# A nanobody against a mycobacterial phosphatidylethanolamine-binding family protein

The binder covers a patch of β-strands on this Mycobacterium protein, together with the neighbouring N-terminal loop. The surface mixes aliphatic and aromatic side chains with a few charged ones. The binder is a 116-residue nanobody, and both chains are numbered sequentially, without an antibody numbering scheme.

Target: MPPPLRWENVPPGTESLALVVDDPDAPAGLYVHWVVTGIPPSTTGIGDGPLPQGASVSLNSAGKAEYFGPCPPAGTGVHHYRFQLYALNQPLTLASSTPAREATETIAKAATAEARIVGLFGG

Starting nanobody: QVQLVESGGGLVQPGGRLRLSCAASGFTEEIESTQWYRQSPGTERELVAAIATIFYFIDYGDSVKGRFTISRDNAKTTVYLEMNSLKPEDTATYYCSAYVGRRHYWGRGTQVTVSS

Predicted starting complex, target first:
Amino acid sequence: MPPPLRWENVPPGTESLALVVDDPDAPAGLYVHWVVTGIPPSTTGIGDGPLPQGASVSLNSAGKAEYFGPCPPAGTGVHHYRFQLYALNQPLTLASSTPAREATETIAKAATAEARIVGLFGG
Amino acid sequence: QVQLVESGGGLVQPGGRLRLSCAASGFTEEIESTQWYRQSPGTERELVAAIATIFYFIDYGDSVKGRFTISRDNAKTTVYLEMNSLKPEDTATYYCSAYVGRRHYWGRGTQVTVSS
Repeated sequence: MPPPLRWENVPPGTESLALVVDDPDAPAGLYVHWVVTGIPPSTTGIGDGPLPQGASVSLNSAGKAEYFGPCPPAGTGVHHYRFQLYALNQPLTLASSTPAREATETIAKAATAEARIVGLFGG
Repeated sequence: QVQLVESGGGLVQPGGRLRLSCAASGFTEEIESTQWYRQSPGTERELVAAIATIFYFIDYGDSVKGRFTISRDNAKTTVYLEMNSLKPEDTATYYCSAYVGRRHYWGRGTQVTVSS
């Protein structure tokens, strides 16, 4: 299950939020654990229940539209597990069939602000 | 020269309270987020709480949810961890970490011991 996440002070002019959880230290390069789009800008958190109305989960790097928690492969060292919240000045809701790379690239191009919390796992 | 300094650790009885502080200095770039980690002997470091500068984006480890609160002063130079209802399992060295310019910086840690 994803951890409960909270936030405040969404920038003025934000029309939607997106959340990307990834691991840039995975052996094959960037591994995407969760991609959520279509989060209303009035939202102050997720993970305490169902996702907000209108939110959509795109494919993770395992090809599933869901959260995949940290499980770094043994012997690959410490992984930076990034929880990234993006503010967009336009609505953006990606289909649940959208591949992880496409989804994260689209979000990054559209974002006007971002916040990032980084956890360390493995070792 | 960048520096993170933790303070506020100590010995406390079960059910007690402590407040940790992490003071940052010497950073020329804006700190994107600050985290608290803890580590007991023989274990890996465990994320306790995190707070980002933008959005006040906040996260807690499952084992401390509802008992610990992370906060930041308005000047963004000091981050606090309020620890309530402390348990012996919370005994650990607590480390402050700052994410700046795609790099993590670490403090030296402060010891918290919860024991009768």

Nothing here is measured: the structures are predictions, and each effect comes from comparing modelled interfaces. Every variant is made from the best design so far and judged against it.

## CDR2 and the target's N-terminal loop

F55M, in CDR2, is predicted to stabilize the complex greatly. The starting design has no reliable placement on the target, so there are no old contacts to compare. M55 lies against target V10, P11, L85 and A87, and its backbone hydrogen-bonds to that of target E8. A flexible thioether chain probably fits this nonpolar spot better than a rigid ring. The edit is carried forward.

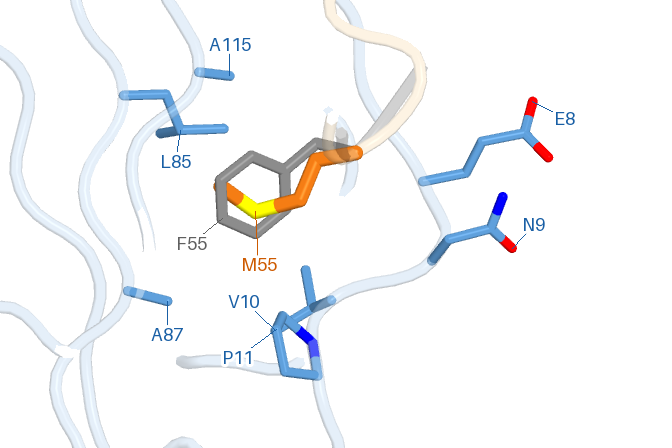
F55M, with the old side chain in gray, the new one in orange and target residues, including E8, V10, P11, L85 and A87, in blue. The close-ups each come from a single predicted structure, whose polar contacts are dashed; some don't hold up in repeat predictions, and the text doesn't count them.

With F57L, two positions along, predicted stability is essentially unchanged. F57 sits in a hydrophobic pocket formed by target L5, W7, L19, F83, Q84, L85, A115 and I117. Leucine loses L19, F83 and Q84 but keeps the rest, while binder M55 picks up target A113 and E114. Enough nonpolar contact apparently survives, but with no gain, F57 stays.

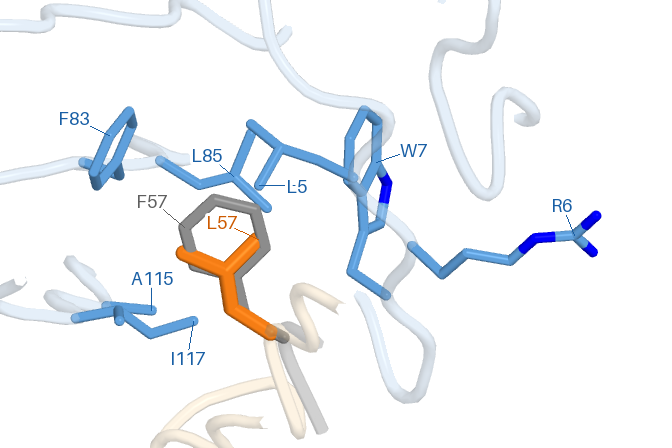
F57L among target L5, W7, F83, L85, A115 and I117.

## Along the target's C-terminal strand

Y99K, in CDR3, is predicted to destabilize the complex. The tyrosine rests on target V118, whereas lysine finds no lasting partner. Binder E32 also loses its salt bridge to target R116, and binder S33 its contact with target I117. The ring seems to support this stretch of the interface in a way that a mobile, charged chain cannot.

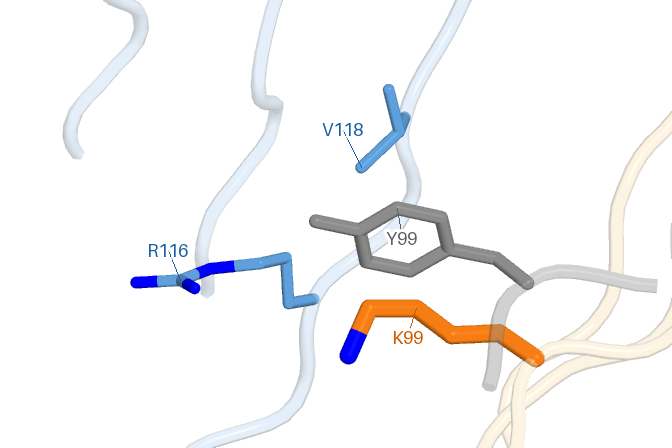
Y99K beside target R116 and V118.

For S33E, in CDR1, the prediction is a large destabilization. The small serine lies against target I117, and with glutamate the binder can no longer be placed reliably. Target R116 is close by, but the likelier effect is to push a longer, charged side chain against the isoleucine.

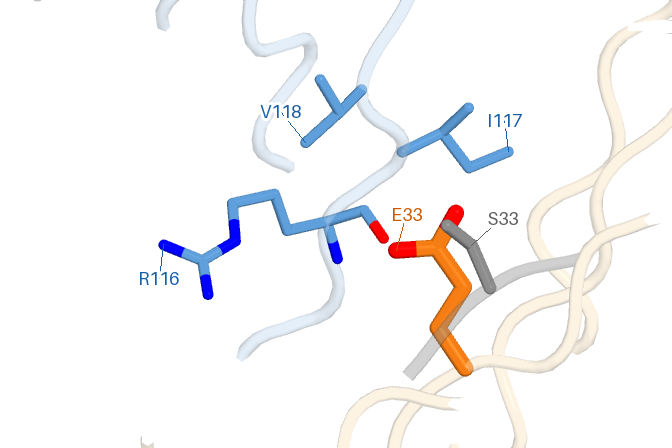
S33E near target R116, I117 and V118.

## The CDR2 face around target I117

F57W is predicted to destabilize the complex severely. Phenylalanine already reaches target L19 and F83 in the pocket, and the tryptophan variant yields no dependable binding mode. Since leucine is tolerated, the indole is probably just too large.

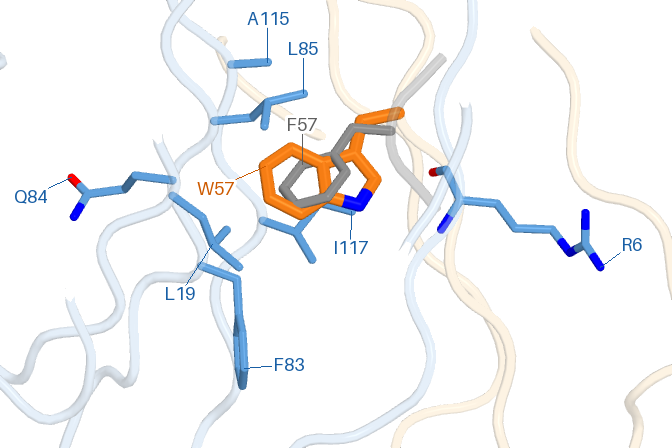
F57W with target L19, F83, Q84, L85, A115 and I117.

A50V, also in CDR2, brings a steep loss of predicted stability. The alanine methyl touches target I117, and with valine the model finds no convincing arrangement. Valine is nonpolar too, which suggests a lack of room for its branched side chain.

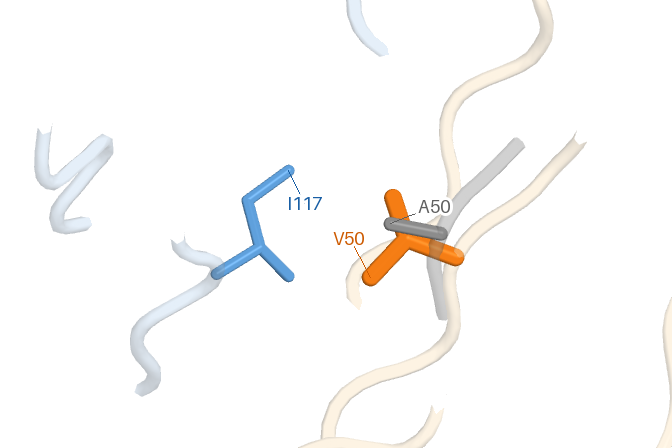
A50V next to target I117.

A50R is likewise predicted to be strongly destabilizing. Arginine brings length and charge where alanine meets target I117, and the binder's position again becomes uncertain. Both replacements point to a tight spot that suits a very small residue.

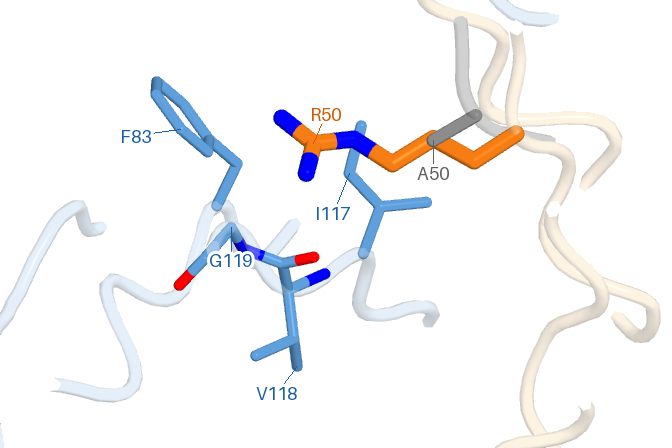
A50R near target F83, I117, V118 and G119.

## The rim of the CDR2 contact

I58E is predicted to destabilize the complex. I58 makes a backbone-to-backbone hydrogen bond with target R6. Glutamate instead lies against that arginine and forms a salt bridge, but the backbone bond disappears. Other contacts shift too: binder Q35 gains a hydrogen bond to the backbone of target V118, while binder I54 leaves target E114 and binder M55 trades target V10 for A115. The ion pair apparently does not repay the disturbed backbone pairing.

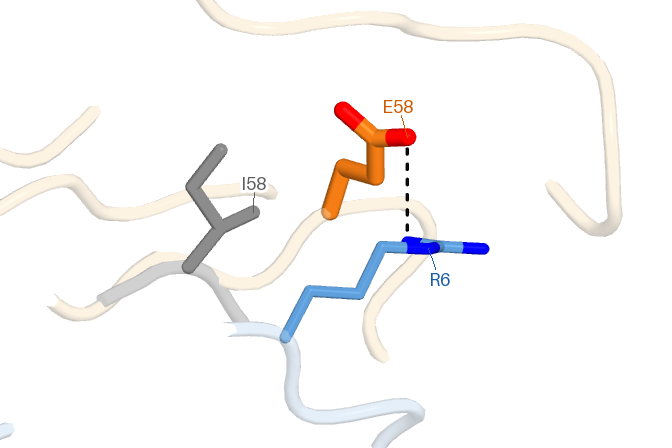
I58E at target R6, with the old binder superposed on the new pose.

I54G carries a large predicted penalty in stability. Isoleucine covers target E114 and A115, which glycine only grazes, and a salt bridge between binder K65 and target D48 goes as well. Binder M55 gains contact with E114, evidently a poor substitute. Glycine probably costs packing and also loosens the loop.

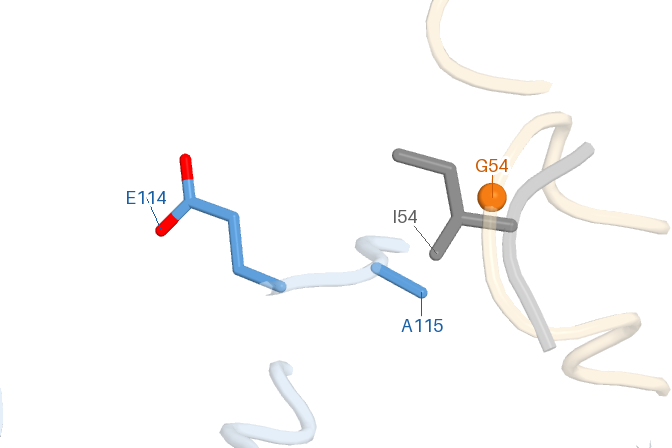
I54G beside target E114 and A115.

## The pocket at binder position 57

F57N is predicted to destabilize the complex sharply. The phenyl ring's contacts with target W7, F83, L85 and their neighbours give way to an undetermined binding mode. Asparagine is close to leucine in size, so burying its polar amide is the likely problem.

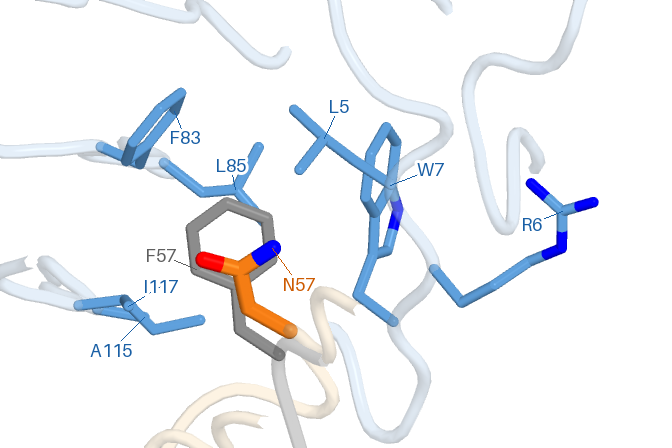
F57N, superposed on the earlier design's pose, among target L5, W7, F83, L85 and I117.

Under F57A, predicted stability also falls a long way. No trustworthy complex emerges, presumably because a methyl group leaves empty the pocket that phenylalanine fills. Taken together, the variants suggest that this site needs a nonpolar side chain of roughly leucine to phenylalanine size.

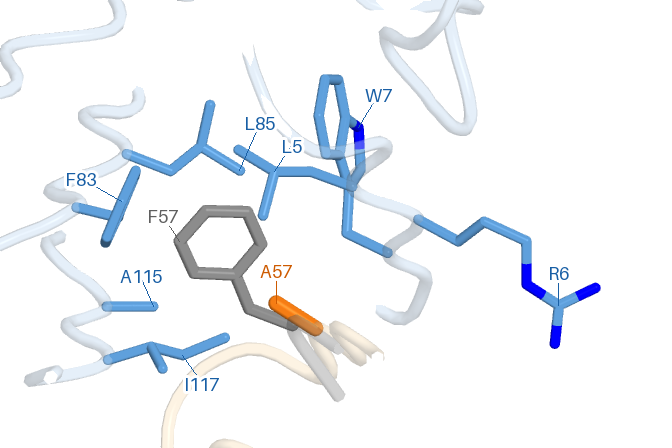
F57A with target L5, W7, F83, L85, A115 and I117.

## Around target E8

Y56S, in CDR2, is predicted to stabilize the complex. Tyrosine only leans on target E8, while serine keeps that contact and adds a hydrogen bond. Its short reach plausibly puts the hydroxyl where the glutamate can use it. Elsewhere, binder Q35 bonds to the backbone of target V118 and binder R45 meets target L120, although binder E32 loses its salt bridge to target R116. The best design so far now carries F55M+Y56S.

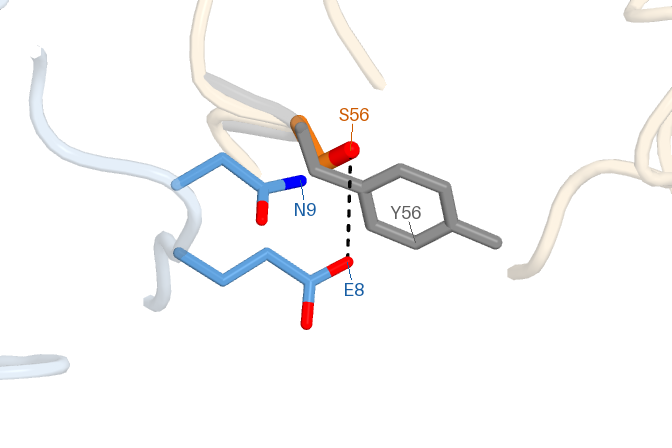
Y56S beside target E8 and N9.

M55H is predicted to destabilize the complex substantially. Methionine's packing on target V10, P11, L85 and A87 is replaced by a complex that cannot be modelled with confidence, as with the original phenylalanine. Both rings may be the wrong shape here, and histidine is polar as well.

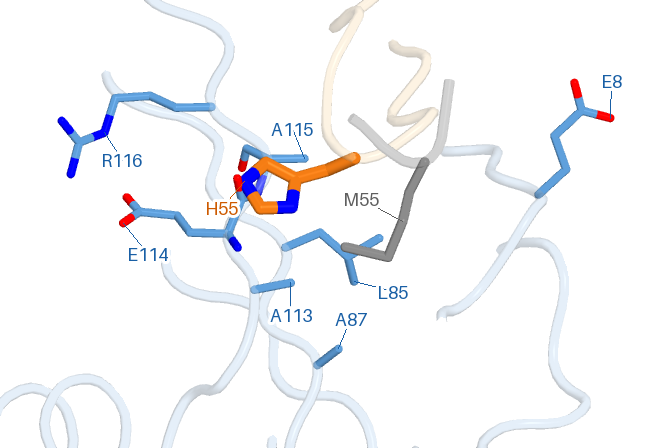
M55H, superposed on the earlier design's pose, near target E8, L85, A87, E114 and A115.

## CDR2 against target F83 and the adjoining strand

D59M is predicted to stabilize the complex by a wide margin. Aspartate holds a carboxylate against target P3, L5 and F83, all nonpolar. Methionine keeps P3 and F83 and exchanges L5 for I117. The benefit probably comes from removing a charge from a greasy surface and extending across it. This edit joins F55M+Y56S.

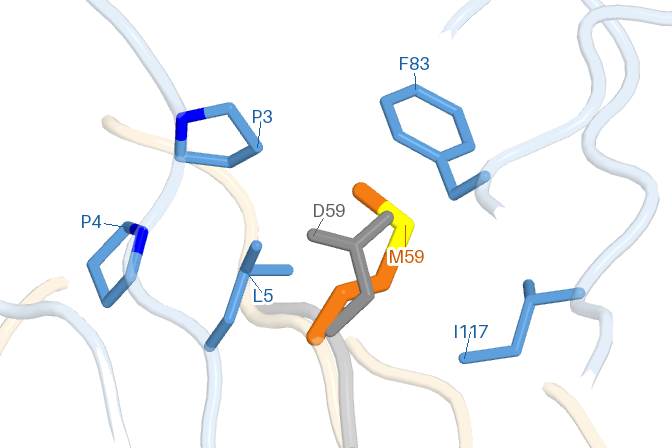
D59M among target P3, P4, L5, F83 and I117.

M59E lowers the predicted stability of the complex. Glutamate gives up target I117 and returns to aspartate's partners, P3, L5 and F83. Binder S33 regains I117, but binder R45 and L47 lose target L120 and F121, respectively. Glutamate is nearly as long as methionine, so nonpolar character seems to matter more than length, and M59 is retained.

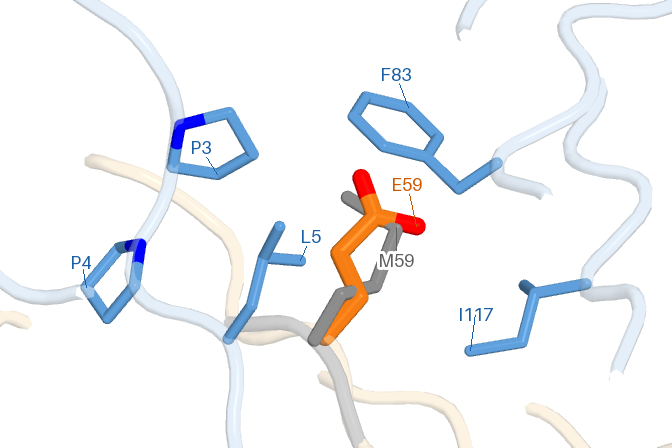
M59E among target P3, P4, L5, F83 and I117.

A52K is predicted to be heavily destabilizing. Alanine only brushes target R116 and I117, whereas lysine presses on A115 and R116, bringing like charges together. Binder S56 loses its hydrogen bond to target E8, binder I54 leaves target E114, and binder M55 swaps target A87 for E114. The added bulk and charge appear to displace CDR2 from more useful contacts.

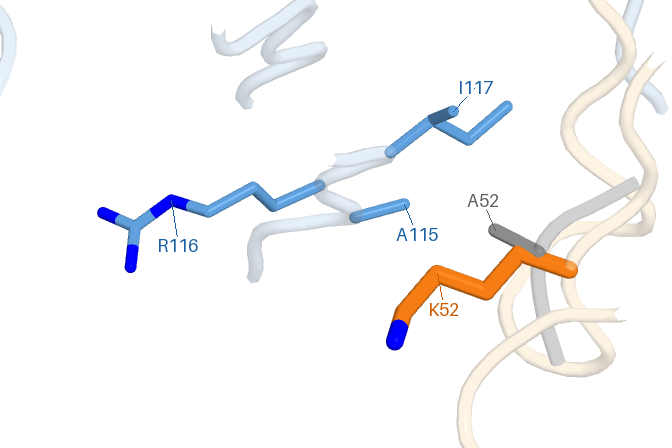
A52K near target A115, R116 and I117.

## What this surface asks of a binder

The best design overall is F55M+Y56S+D59M. It is predicted to form a far more stable complex than the starting nanobody, with a confidently modelled interface.

Final nanobody: QVQLVESGGGLVQPGGRLRLSCAASGFTEEIESTQWYRQSPGTERELVAAIATIMSFIMYGDSVKGRFTISRDNAKTTVYLEMNSLKPEDTATYYCSAYVGRRHYWGRGTQVTVSS

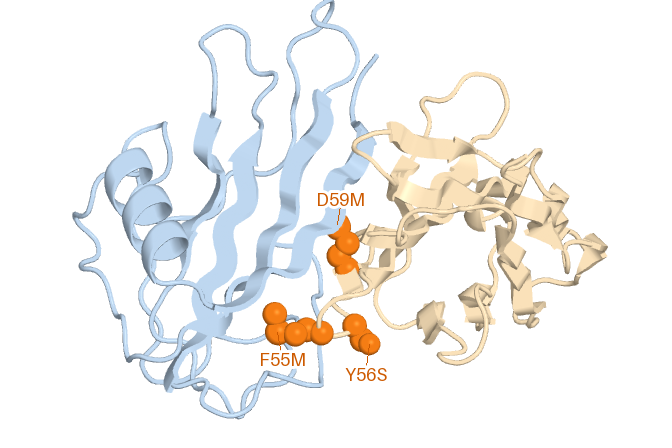
The whole final complex, with the target in pale blue, the binder in pale orange and the side chains that differ from the start as orange spheres.

The predictions favor an interface carried by CDR2. They call for phenylalanine or leucine at binder position 57, in the pocket by target W7, F83 and L85, and flexible nonpolar methionines at 55 and 59. Isoleucine suits 54, and serine at 56 supplies a hydrogen bond to target E8. The backbones of binder M55, I58 and Y60 pair with target E8, R6 and P4.

Along the target's C-terminal strand, the models favor keeping binder S33, A50 and A52 small, and Y99 against target V118. Binder Q35, Y37 and H104 bond to the strand's backbone, while binder R45, L47 and W106 cover target L120 or F121. Binder E32 again pairs with target R116, though these supporting residues were not themselves varied.

The predictions argue against rings at binder position 55, an oversized, tiny or polar residue at 57, glycine at 54, extra bulk near target I117, and charges on the nonpolar face. Even a new salt bridge looks a poor bargain when it comes with the loss of backbone pairing.